# An antibody Fv against a phage DUF5675 protein

A histidine on a target helix meets a tyrosine and a valine of the starting antibody, with a glutamate next door and an arginine close by. The target is a DUF5675 domain-containing protein from an uncultured Caudovirales phage, possibly just one domain of it.

Target: MMIEMIRDMSLSYCTLGRIIINGKTFFTIERPWIPDAQAIGGRKGVSCIPLGEYRLDRHNGEAFQKVWALVNPSLGVYHLPQDVPTLQKPFARTACLIHPANFAHELRGCIAPGKNRAQDGAKQWMVSRSRDAVNEIRTLIGSALDVRITITDFQQRKTNELRIP

Starting Fv: VH: EVQLVESGGGLVQPGGSLRLSCAASEFTFSDYSFSWVRQAPGKGLEWVSVIYTAGVIYYADSVKGRFTISRDNSKNTLYLQMNSLRAEDTGVYYCARLETSILFYWGQGTLVTVSS VL: DIQMTQSPSSLSASVGDRVTITCQASQDIEDNLNWYQQKPGKAPKLLIFDADTLRTGVPSRFSASGSGTDFTFTISSLQPEDIATYYCHQSYGGPQTFGQGTRLEIK

Predicted starting complex, target first:
Amino acid sequence: MMIEMIRDMSLSYCTLGRIIINGKTFFTIERPWIPDAQAIGGRKGVSCIPLGEYRLDRHNGEAFQKVWALVNPSLGVYHLPQDVPTLQKPFARTACLIHPANFAHELRGCIAPGKNRAQDGAKQWMVSRSRDAVNEIRTLIGSALDVRITITDFQQRKTNELRIP
Amino acid sequence: EVQLVESGGGLVQPGGSLRLSCAASEFTFSDYSFSWVRQAPGKGLEWVSVIYTAGVIYYADSVKGRFTISRDNSKNTLYLQMNSLRAEDTGVYYCARLETSILFYWGQGTLVTVSS
Amino acid sequence: DIQMTQSPSSLSASVGDRVTITCQASQDIEDNLNWYQQKPGKAPKLLIFDADTLRTGVPSRFSASGSGTDFTFTISSLQPEDIATYYCHQSYGGPQTFGQGTRLEIK
Repeated sequence: MMIEMIRDMSLSYCTLGRIIINGKTFFTIERPWIPDAQAIGGRKGVSCIPLGEYRLDRHNGEAFQKVWALVNPSLGVYHLPQDVPTLQKPFARTACLIHPANFAHELRGCIAPGKNRAQDGAKQWMVSRSRDAVNEIRTLIGSALDVRITITDFQQRKTNELRIP
Repeated sequence: EVQLVESGGGLVQPGGSLRLSCAASEFTFSDYSFSWVRQAPGKGLEWVSVIYTAGVIYYADSVKGRFTISRDNSKNTLYLQMNSLRAEDTGVYYCARLETSILFYWGQGTLVTVSS
Repeated sequence: DIQMTQSPSSLSASVGDRVTITCQASQDIEDNLNWYQQKPGKAPKLLIFDADTLRTGVPSRFSASGSGTDFTFTISSLQPEDIATYYCHQSYGGPQTFGQGTRLEIK
């Protein structure tokens, strides 16, 4: 199973996008991309993860059960801390999940899907009905094995698909 | 096991200042967000402040301008600087470690008494 | 700030009783409602988060439901160790708030 995720807007405090599964679309919110010269996966704790293709590993933790972790060691993104090679431990990203949340400031590199994209009373971008979105994603993935997700930039994808005359 | 230990509570006069500390152990401190929550004697819980990993901070209106939350990742310690203290600031102060914005782990508290 | 109105403020019930506590938010907070238990002389602890999700290790007699503005917390069969004060907490806003609390006693 191949899932597509497209980032369509980058702001100083968040990244907005969407996930597409079997023709269904879910909005997403993430941290902004914050590079680190020593960390290919971006600055630990404050950045979203890099563009690219990831394996989805099933994840059950204290706060989030029956969700997925994005994994690509070549991009510095691992499932669990014990999966990280010793030399990579200061820089690696771990437990980068698809899980419920509304705002980017609540995240450390995870992806929060939602049924709607909205702004709160302070005009801060958010996703709403995030738990409903995660439940629907869970149903659409079901018991599928070998699930992968591709993260692309909407601006860069648009440029690559169409040449301006 | 996640451990959070508050300290720095005590007796202080109105208008005075106090700095609370929350020492963290058994986890990577810099990976988490934290809140301060207080409880006046015989009263309910009152949320005080939060600091997220990305540096976003919020305060309760009752403490805004007088209290400052901060963290020192090199010392695995969360702080609450309390200035211009009032009698109504009296209570037990808890630190808590967050998952997203949810208070999953709590310390045991430190007592602050503001009295003349 | 988002106001949280919790009721009742106190409740007396017998072992085996069904206990219900309600919480109302002054605005739509979706599922961002959490329930904490505080036993006398102890720090609070989280029982239920995101409106209805039981924390790992919490007994199944505890449950909760609701979304938007109206939330309910239930103990299906009260046990002696459930003597505590219970708080709802909204985690939706930048500033967060607790309900006033419900003191539960055995009678």

Every structure and outcome here is a computed prediction, with no assay behind it. H: and L: mark the binder's heavy and light chains, each numbered sequentially, and unprefixed residues are the target's. Each variant is compared with the baseline, the best design up to that point.

## The heavy-chain loops

What does H:p.Tyr105Phe do? The tyrosine, in CDR-H3, hydrogen-bonds to Glu62. The variant is a poorer predicted binder. Phenylalanine still rests against Glu62 but has no hydroxyl to offer the carboxylate, which probably explains the loss. L:Asp31 also comes near the similarly charged Asp132.

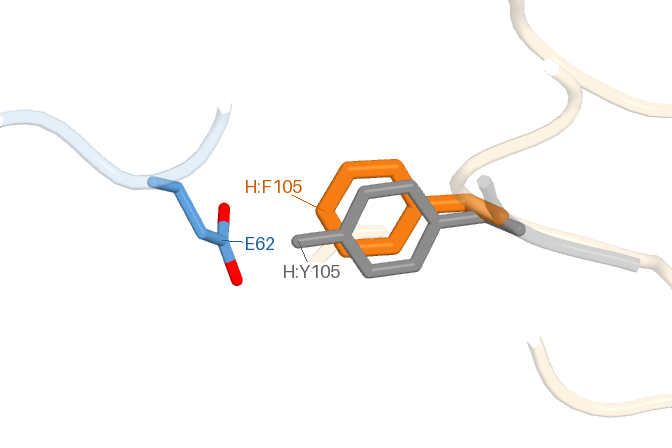
H:p.Tyr105Phe beside Glu62, with the old side chain gray, the new one orange and the target blue. Only one of the repeated predictions is pictured each time, with dashes for its possible hydrogen bonds; only those that persist from model to model count as bonds in the text.

How does H:p.Glu99Thr fare? This CDR-H3 glutamate leans on Ala63. The edit is predicted to be tolerated, and the baseline stays. Threonine keeps that contact, while H:Tyr58 reaches His105 and H:Tyr105 settles against Glu62. Touching an alanine apparently needs no charge.

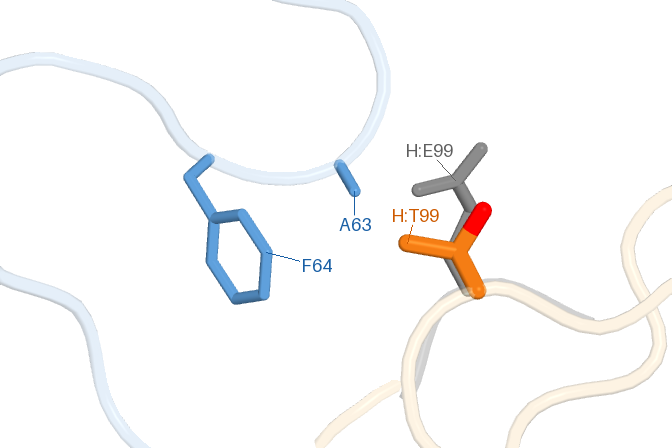
H:p.Glu99Thr with Ala63 and Phe64.

What follows from H:p.Ser101Gly? The serine, also in CDR-H3, hydrogen-bonds to Glu106. The edit is predicted to be severely damaging. The complex can no longer be modelled reliably, so its contacts are unknown. Losing the hydroxyl and loosening the loop are both plausible causes.

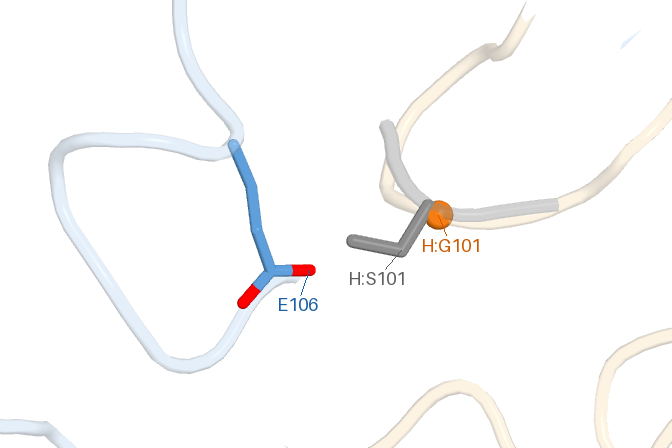
H:p.Ser101Gly with Glu106.

And H:p.Asp31Leu, in CDR-H1? The aspartate has a backbone hydrogen bond with Arg108. The edit is expected to hurt. Leucine keeps the bond and touches Lys44, and L:Asp31 again approaches Asp132. An acid may suit the basic surroundings of Lys44 and Arg108 better than a hydrocarbon does.

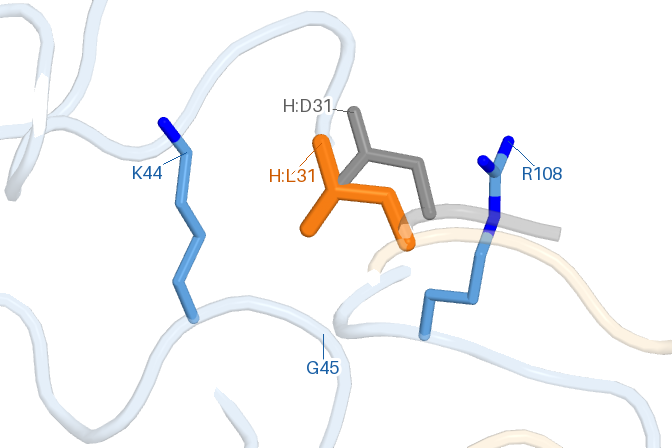
H:p.Asp31Leu with Lys44, Gly45 and Arg108.

What does H:p.Thr100Val change? This CDR-H3 threonine lies against Phe64. The variant is a better predicted binder and becomes the baseline. Valine touches both Phe64 and Glu106, and H:Tyr58 meets His105. Swapping a hydroxyl for a methyl preserves the shape and may suit the aromatic neighbour.

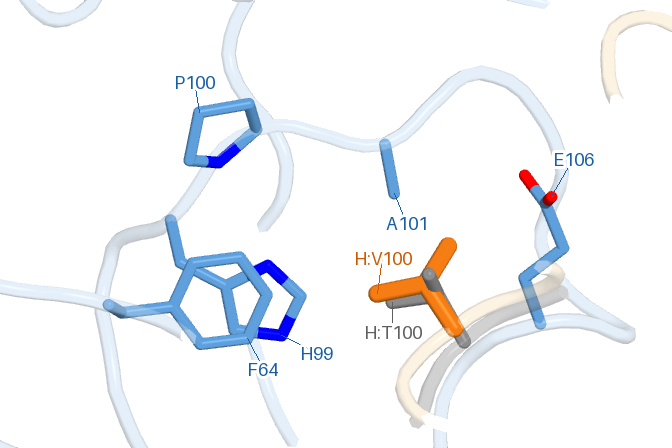
H:p.Thr100Val with Phe64, His99, Pro100, Ala101 and Glu106.

How does H:p.Ala54Pro compare? The alanine, in CDR-H2, only grazes Arg31 and Val46. The edit is predicted to be advantageous and is carried forward. Proline sits against Arg31 and His105, and H:Phe104 gains contact with Glu62, although H:Thr53 leaves Arg108 and H:Tyr58 leaves His105. The ring probably adds surface while stiffening the loop.

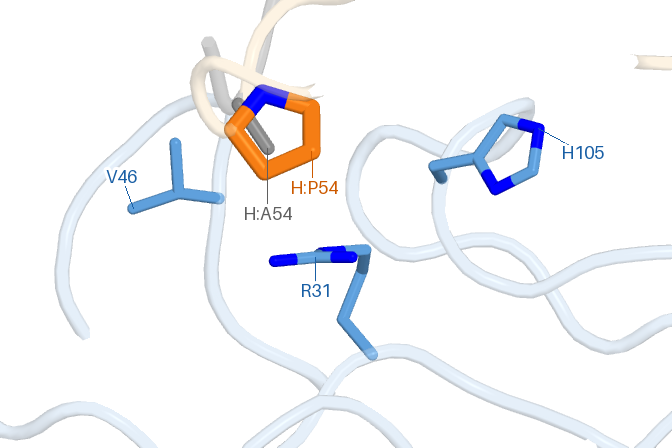
H:p.Ala54Pro with Arg31, Val46 and His105.

## Around CDR-L1 and CDR-L3

What does L:p.Asp31Glu do? The CDR-L1 aspartate rests against Arg131. Predicted binding is essentially unchanged, so the baseline stays. Glutamate keeps the contact but lies near Asp132, where repulsion may offset any benefit of its longer reach.

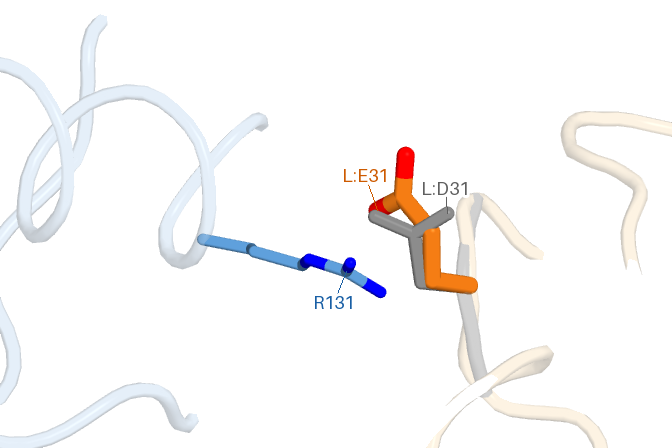
L:p.Asp31Glu with Arg131.

What if L:p.Asp31Glu comes with H:p.Gly55Asp and L:p.Tyr92Phe? L:Asp31 touches Arg131, H:Gly55 in CDR-H2 has no lasting target contact, and L:Tyr92 in CDR-L3 lies against Asn102 and Met126. The combination is expected to help, and all three edits enter the baseline.

L:Glu31 sits as it did alone, H:Asp55 has no regular partner, and L:Phe92 keeps the tyrosine's contacts. Arg108 gains hydrogen bonds with H:Ser33 and, through backbone, H:Tyr52, while H:Thr53 meets His105. Contacts lapse between H:Tyr32 and Arg108, H:Tyr52 and Glu106, and H:Pro54 and Arg31. This reseating may explain the gain, but no single edit can be credited.

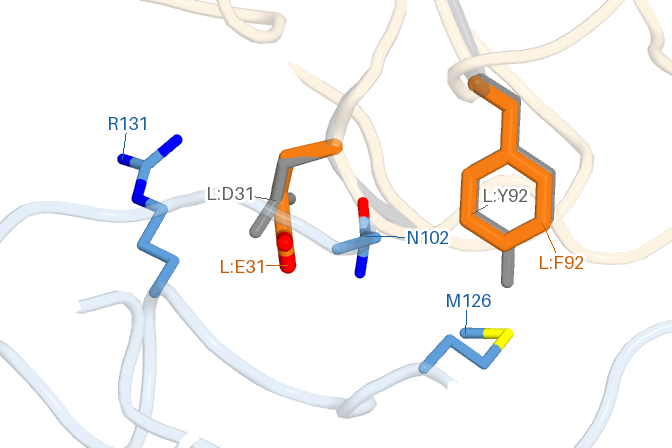
L:p.Tyr92Phe and L:p.Asp31Glu with Asn102, Met126 and Arg131.

What happens with L:p.Gly93Tyr? This CDR-L3 glycine has a backbone hydrogen bond with His105. The variant is a poorer predicted binder. Tyrosine finds no stable partner, and the new Arg108 bonds vanish along with the H:Thr53 contact to His105. H:Tyr52 regains Glu106 and L:Glu30 leans on Arg129. A bulky side chain may prevent the close approach that glycine allows.

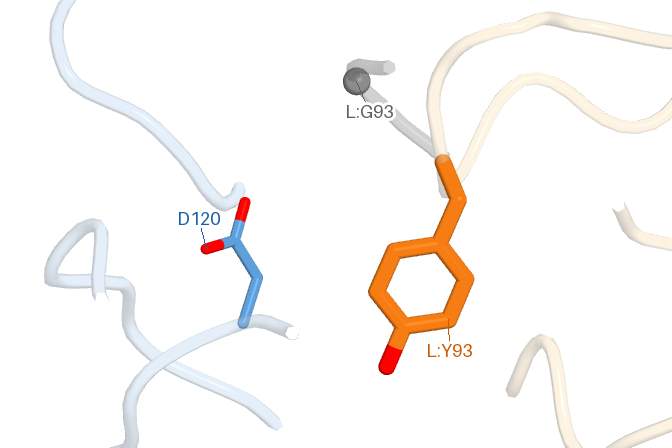
L:p.Gly93Tyr with Asp120, the old binder superimposed on the new pose.

## The Phe64 contact and the Asn102 side

What is the joint effect of H:p.Ser30Glu, H:p.Val100Thr and L:p.Glu30Lys? H:Ser30 in CDR-H1 brushes Arg108, and H:Val100 touches Phe64 and Glu106. L:Glu30 in CDR-L1 hydrogen-bonds to Asn102 and the Arg129 backbone while lying against Ser128. The set is predicted to be severely damaging, and no trustworthy structure emerges. Reversing the charge of the well-connected L:Glu30 is a reasonable suspect, but it is not isolated here.

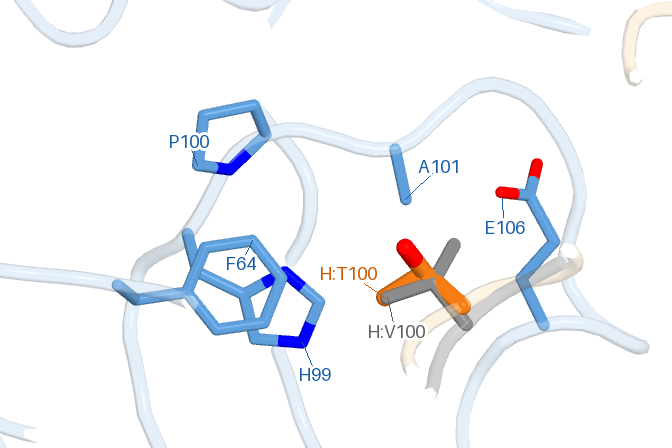
H:p.Val100Thr, one of this variant's edits, with Phe64, His99, Pro100, Ala101 and Glu106.

What about H:p.Val100Thr alone? The valine touches Phe64 and Glu106. The reversion is predicted to be tolerated, and the baseline keeps valine. Threonine holds Phe64 but loses Glu106. Valine's earlier advantage therefore seems to depend on context, and this edit alone cannot account for the previous variant's collapse.

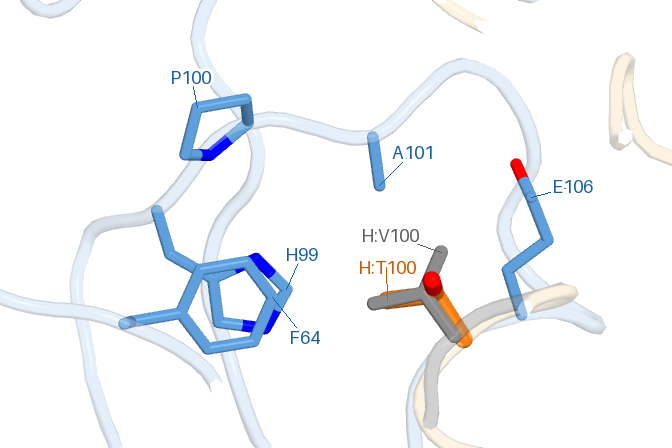
H:p.Val100Thr alone, with Phe64, His99, Pro100, Ala101 and Glu106.

How do L:p.Glu31Tyr, L:p.Asn32Thr and L:p.Phe92Met fare together? L:Glu31 touches Arg131 near Asp132, L:Asn32 hydrogen-bonds to Asn102, and L:Phe92 lies against Asn102 and Met126. Predicted binding is about level, and none is kept. Tyrosine holds Arg131 without repelling Asp132. Threonine only skims Asn102, methionine skims Asn102, Phe103 and Glu106, and L:Glu30 loses its Asn102 bond. Charge relief might balance the thinner contacts, but the effects cannot be separated.

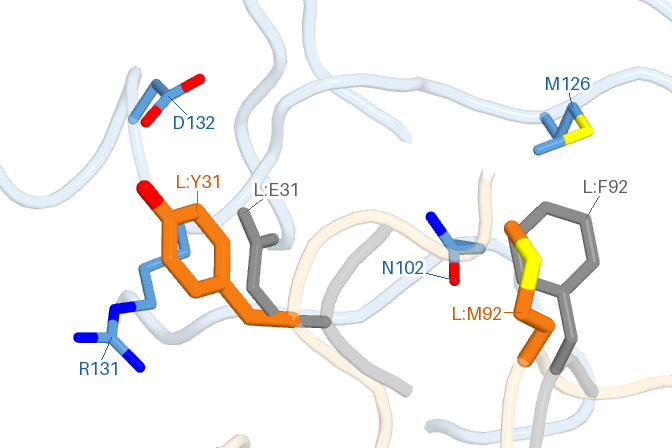
L:p.Phe92Met and L:p.Glu31Tyr with Asn102, Met126, Arg131 and Asp132.

## The light chain along Ser128 to Arg131

What does L:p.Asp52Gly do? The CDR-L2 aspartate forms a salt bridge with Arg131. The edit is predicted to be neutral and is not adopted. Glycine makes no sustained contact, so the bridge seems to contribute little, perhaps because water competes for both charges.

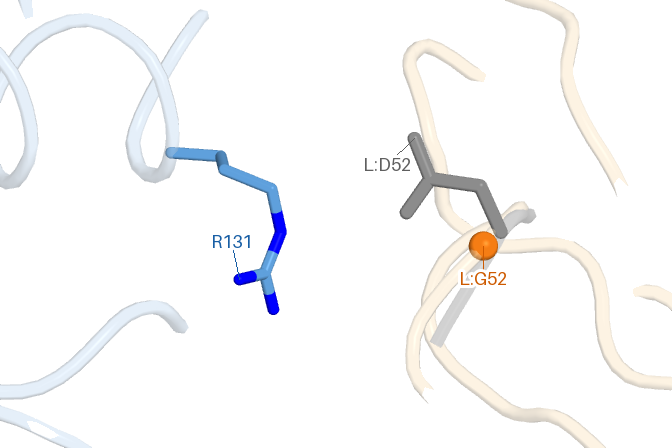
L:p.Asp52Gly with Arg131.

And L:p.Glu30Ser? The glutamate engages Asn102, Ser128 and the Arg129 backbone. This edit is expected to hurt. Serine holds none of them, probably because it is too short. L:Phe92 gains a backbone hydrogen bond with Asn102 and touches Phe103, while H:Phe104 leaves Glu62.

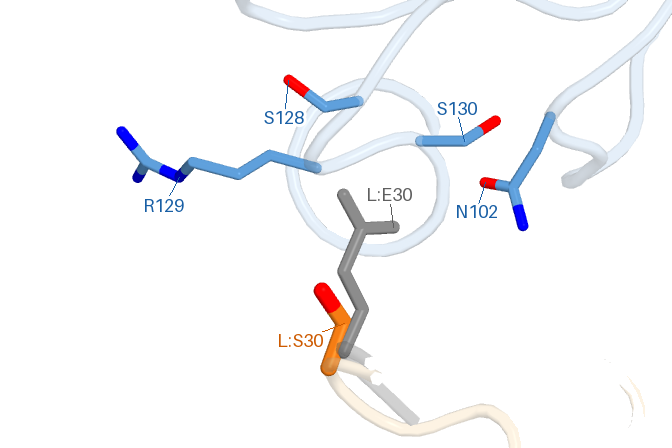
L:p.Glu30Ser with Asn102, Ser128, Arg129 and Ser130.

## Around His105

What comes of H:p.Val56Gln, L:p.Asn32His and L:p.Asp52Gln together? H:Val56 in CDR-H2 touches His105, L:Asn32 bonds to Asn102, and L:Asp52 pairs with Arg131. The variant is a poorer predicted binder. H:Gln56 keeps His105 and adds a hydrogen bond to Gln124, L:His32 bonds to and presses against Asn102, and L:Gln52 has no lasting partner. Asn102 gains a backbone bond with L:Phe92 but loses its bond with L:Glu30. These mixed changes do not single out a cause.

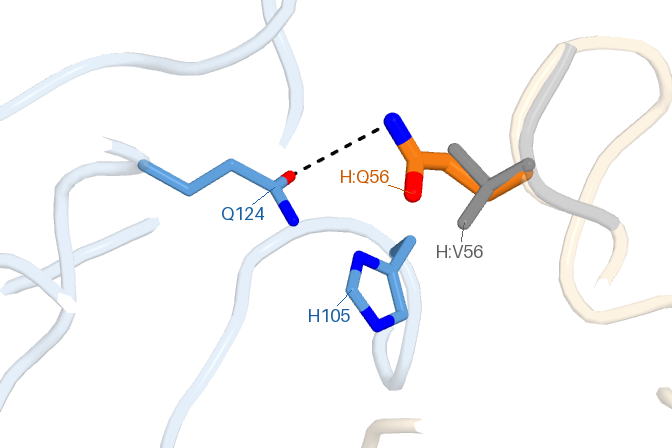
H:p.Val56Gln with His105 and Gln124.

What does H:p.Tyr52Asp do? The CDR-H2 tyrosine lies against His105 and has a backbone hydrogen bond with Arg108. The edit is predicted to be severely damaging. Aspartate forms a salt bridge with Arg108, H:Thr53 gains a backbone bond with Arg31, and the framework's H:Arg71 no longer sits near Arg108. However, both H:Asp52 and H:Thr53 lack the His105 contact, and H:Glu99 leaves Ala63. The new charge pair apparently cannot replace an aromatic ring against the histidine.

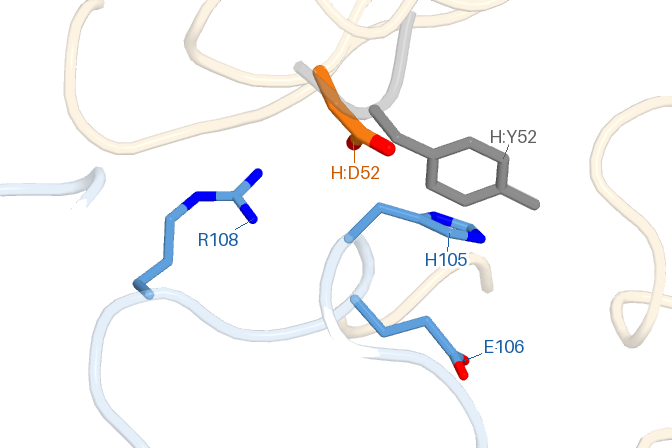
H:p.Tyr52Asp with His105, Glu106 and Arg108.

How does L:p.Gly93Lys fare? The glycine has its backbone hydrogen bond with His105. The edit is expected to hurt. Lysine loses that bond and merely brushes Met126. H:Tyr52 trades its Arg108 bond for contact with Glu106, H:Thr53 leaves His105, and H:Arg71 moves away from Arg108, while H:Tyr58 meets His105 and L:Glu30 leans on Arg129. Two very different side chains now give similar results, suggesting that this position needs glycine's small size or backbone freedom.

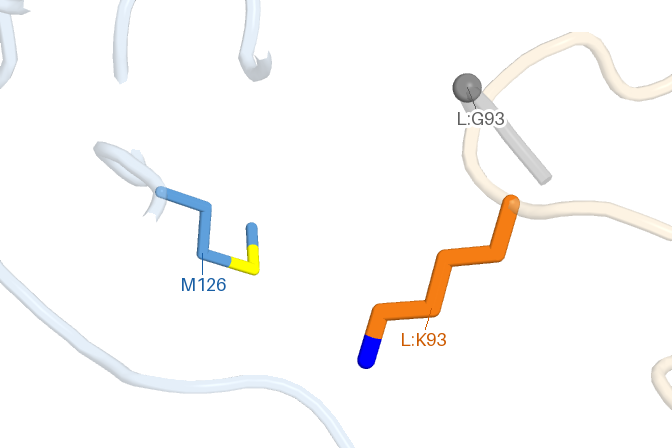
L:p.Gly93Lys with Met126, the old binder superimposed on the new pose.

## The whole interface

The best design carries H:p.Ala54Pro, H:p.Gly55Asp, H:p.Thr100Val, L:p.Asp31Glu and L:p.Tyr92Phe. It is a far better predicted binder than the start, with a confidently modelled interface.

Final Fv: VH: EVQLVESGGGLVQPGGSLRLSCAASEFTFSDYSFSWVRQAPGKGLEWVSVIYTPDVIYYADSVKGRFTISRDNSKNTLYLQMNSLRAEDTGVYYCARLEVSILFYWGQGTLVTVSS VL: DIQMTQSPSSLSASVGDRVTITCQASQDIEENLNWYQQKPGKAPKLLIFDADTLRTGVPSRFSASGSGTDFTFTISSLQPEDIATYYCHQSFGGPQTFGQGTRLEIK

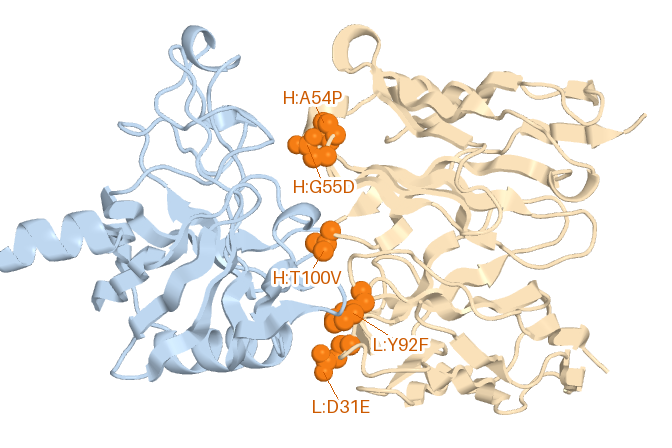
The final complex, with the target pale blue, the binder pale orange and side chains that differ from the start as orange spheres.

The predictions favor a close fit around His105, Glu106 and Arg108. His105 is best served by the aromatic H:Tyr52, supported by H:Thr53 and H:Val56, and by a glycine at L:93. Proline is preferred to alanine at H:54. The target's glutamates favor hydroxyl partners, H:Ser101 for Glu106 and H:Tyr105 for Glu62. A small branched residue at H:100 suits Phe64, with valine ahead of threonine in only one setting. On the light-chain side, the long acidic L:Glu30 spans Asn102, Ser128 and Arg129.

The contacts with Arg131 look more forgiving, at L:31 and L:52, as does H:99 against Ala63. The predictions argue against removing the hydroxyl at H:101 or H:105, enlarging L:Gly93, shortening L:Glu30 to serine, putting leucine at H:31, or trading the H:Tyr52 ring for a salt bridge.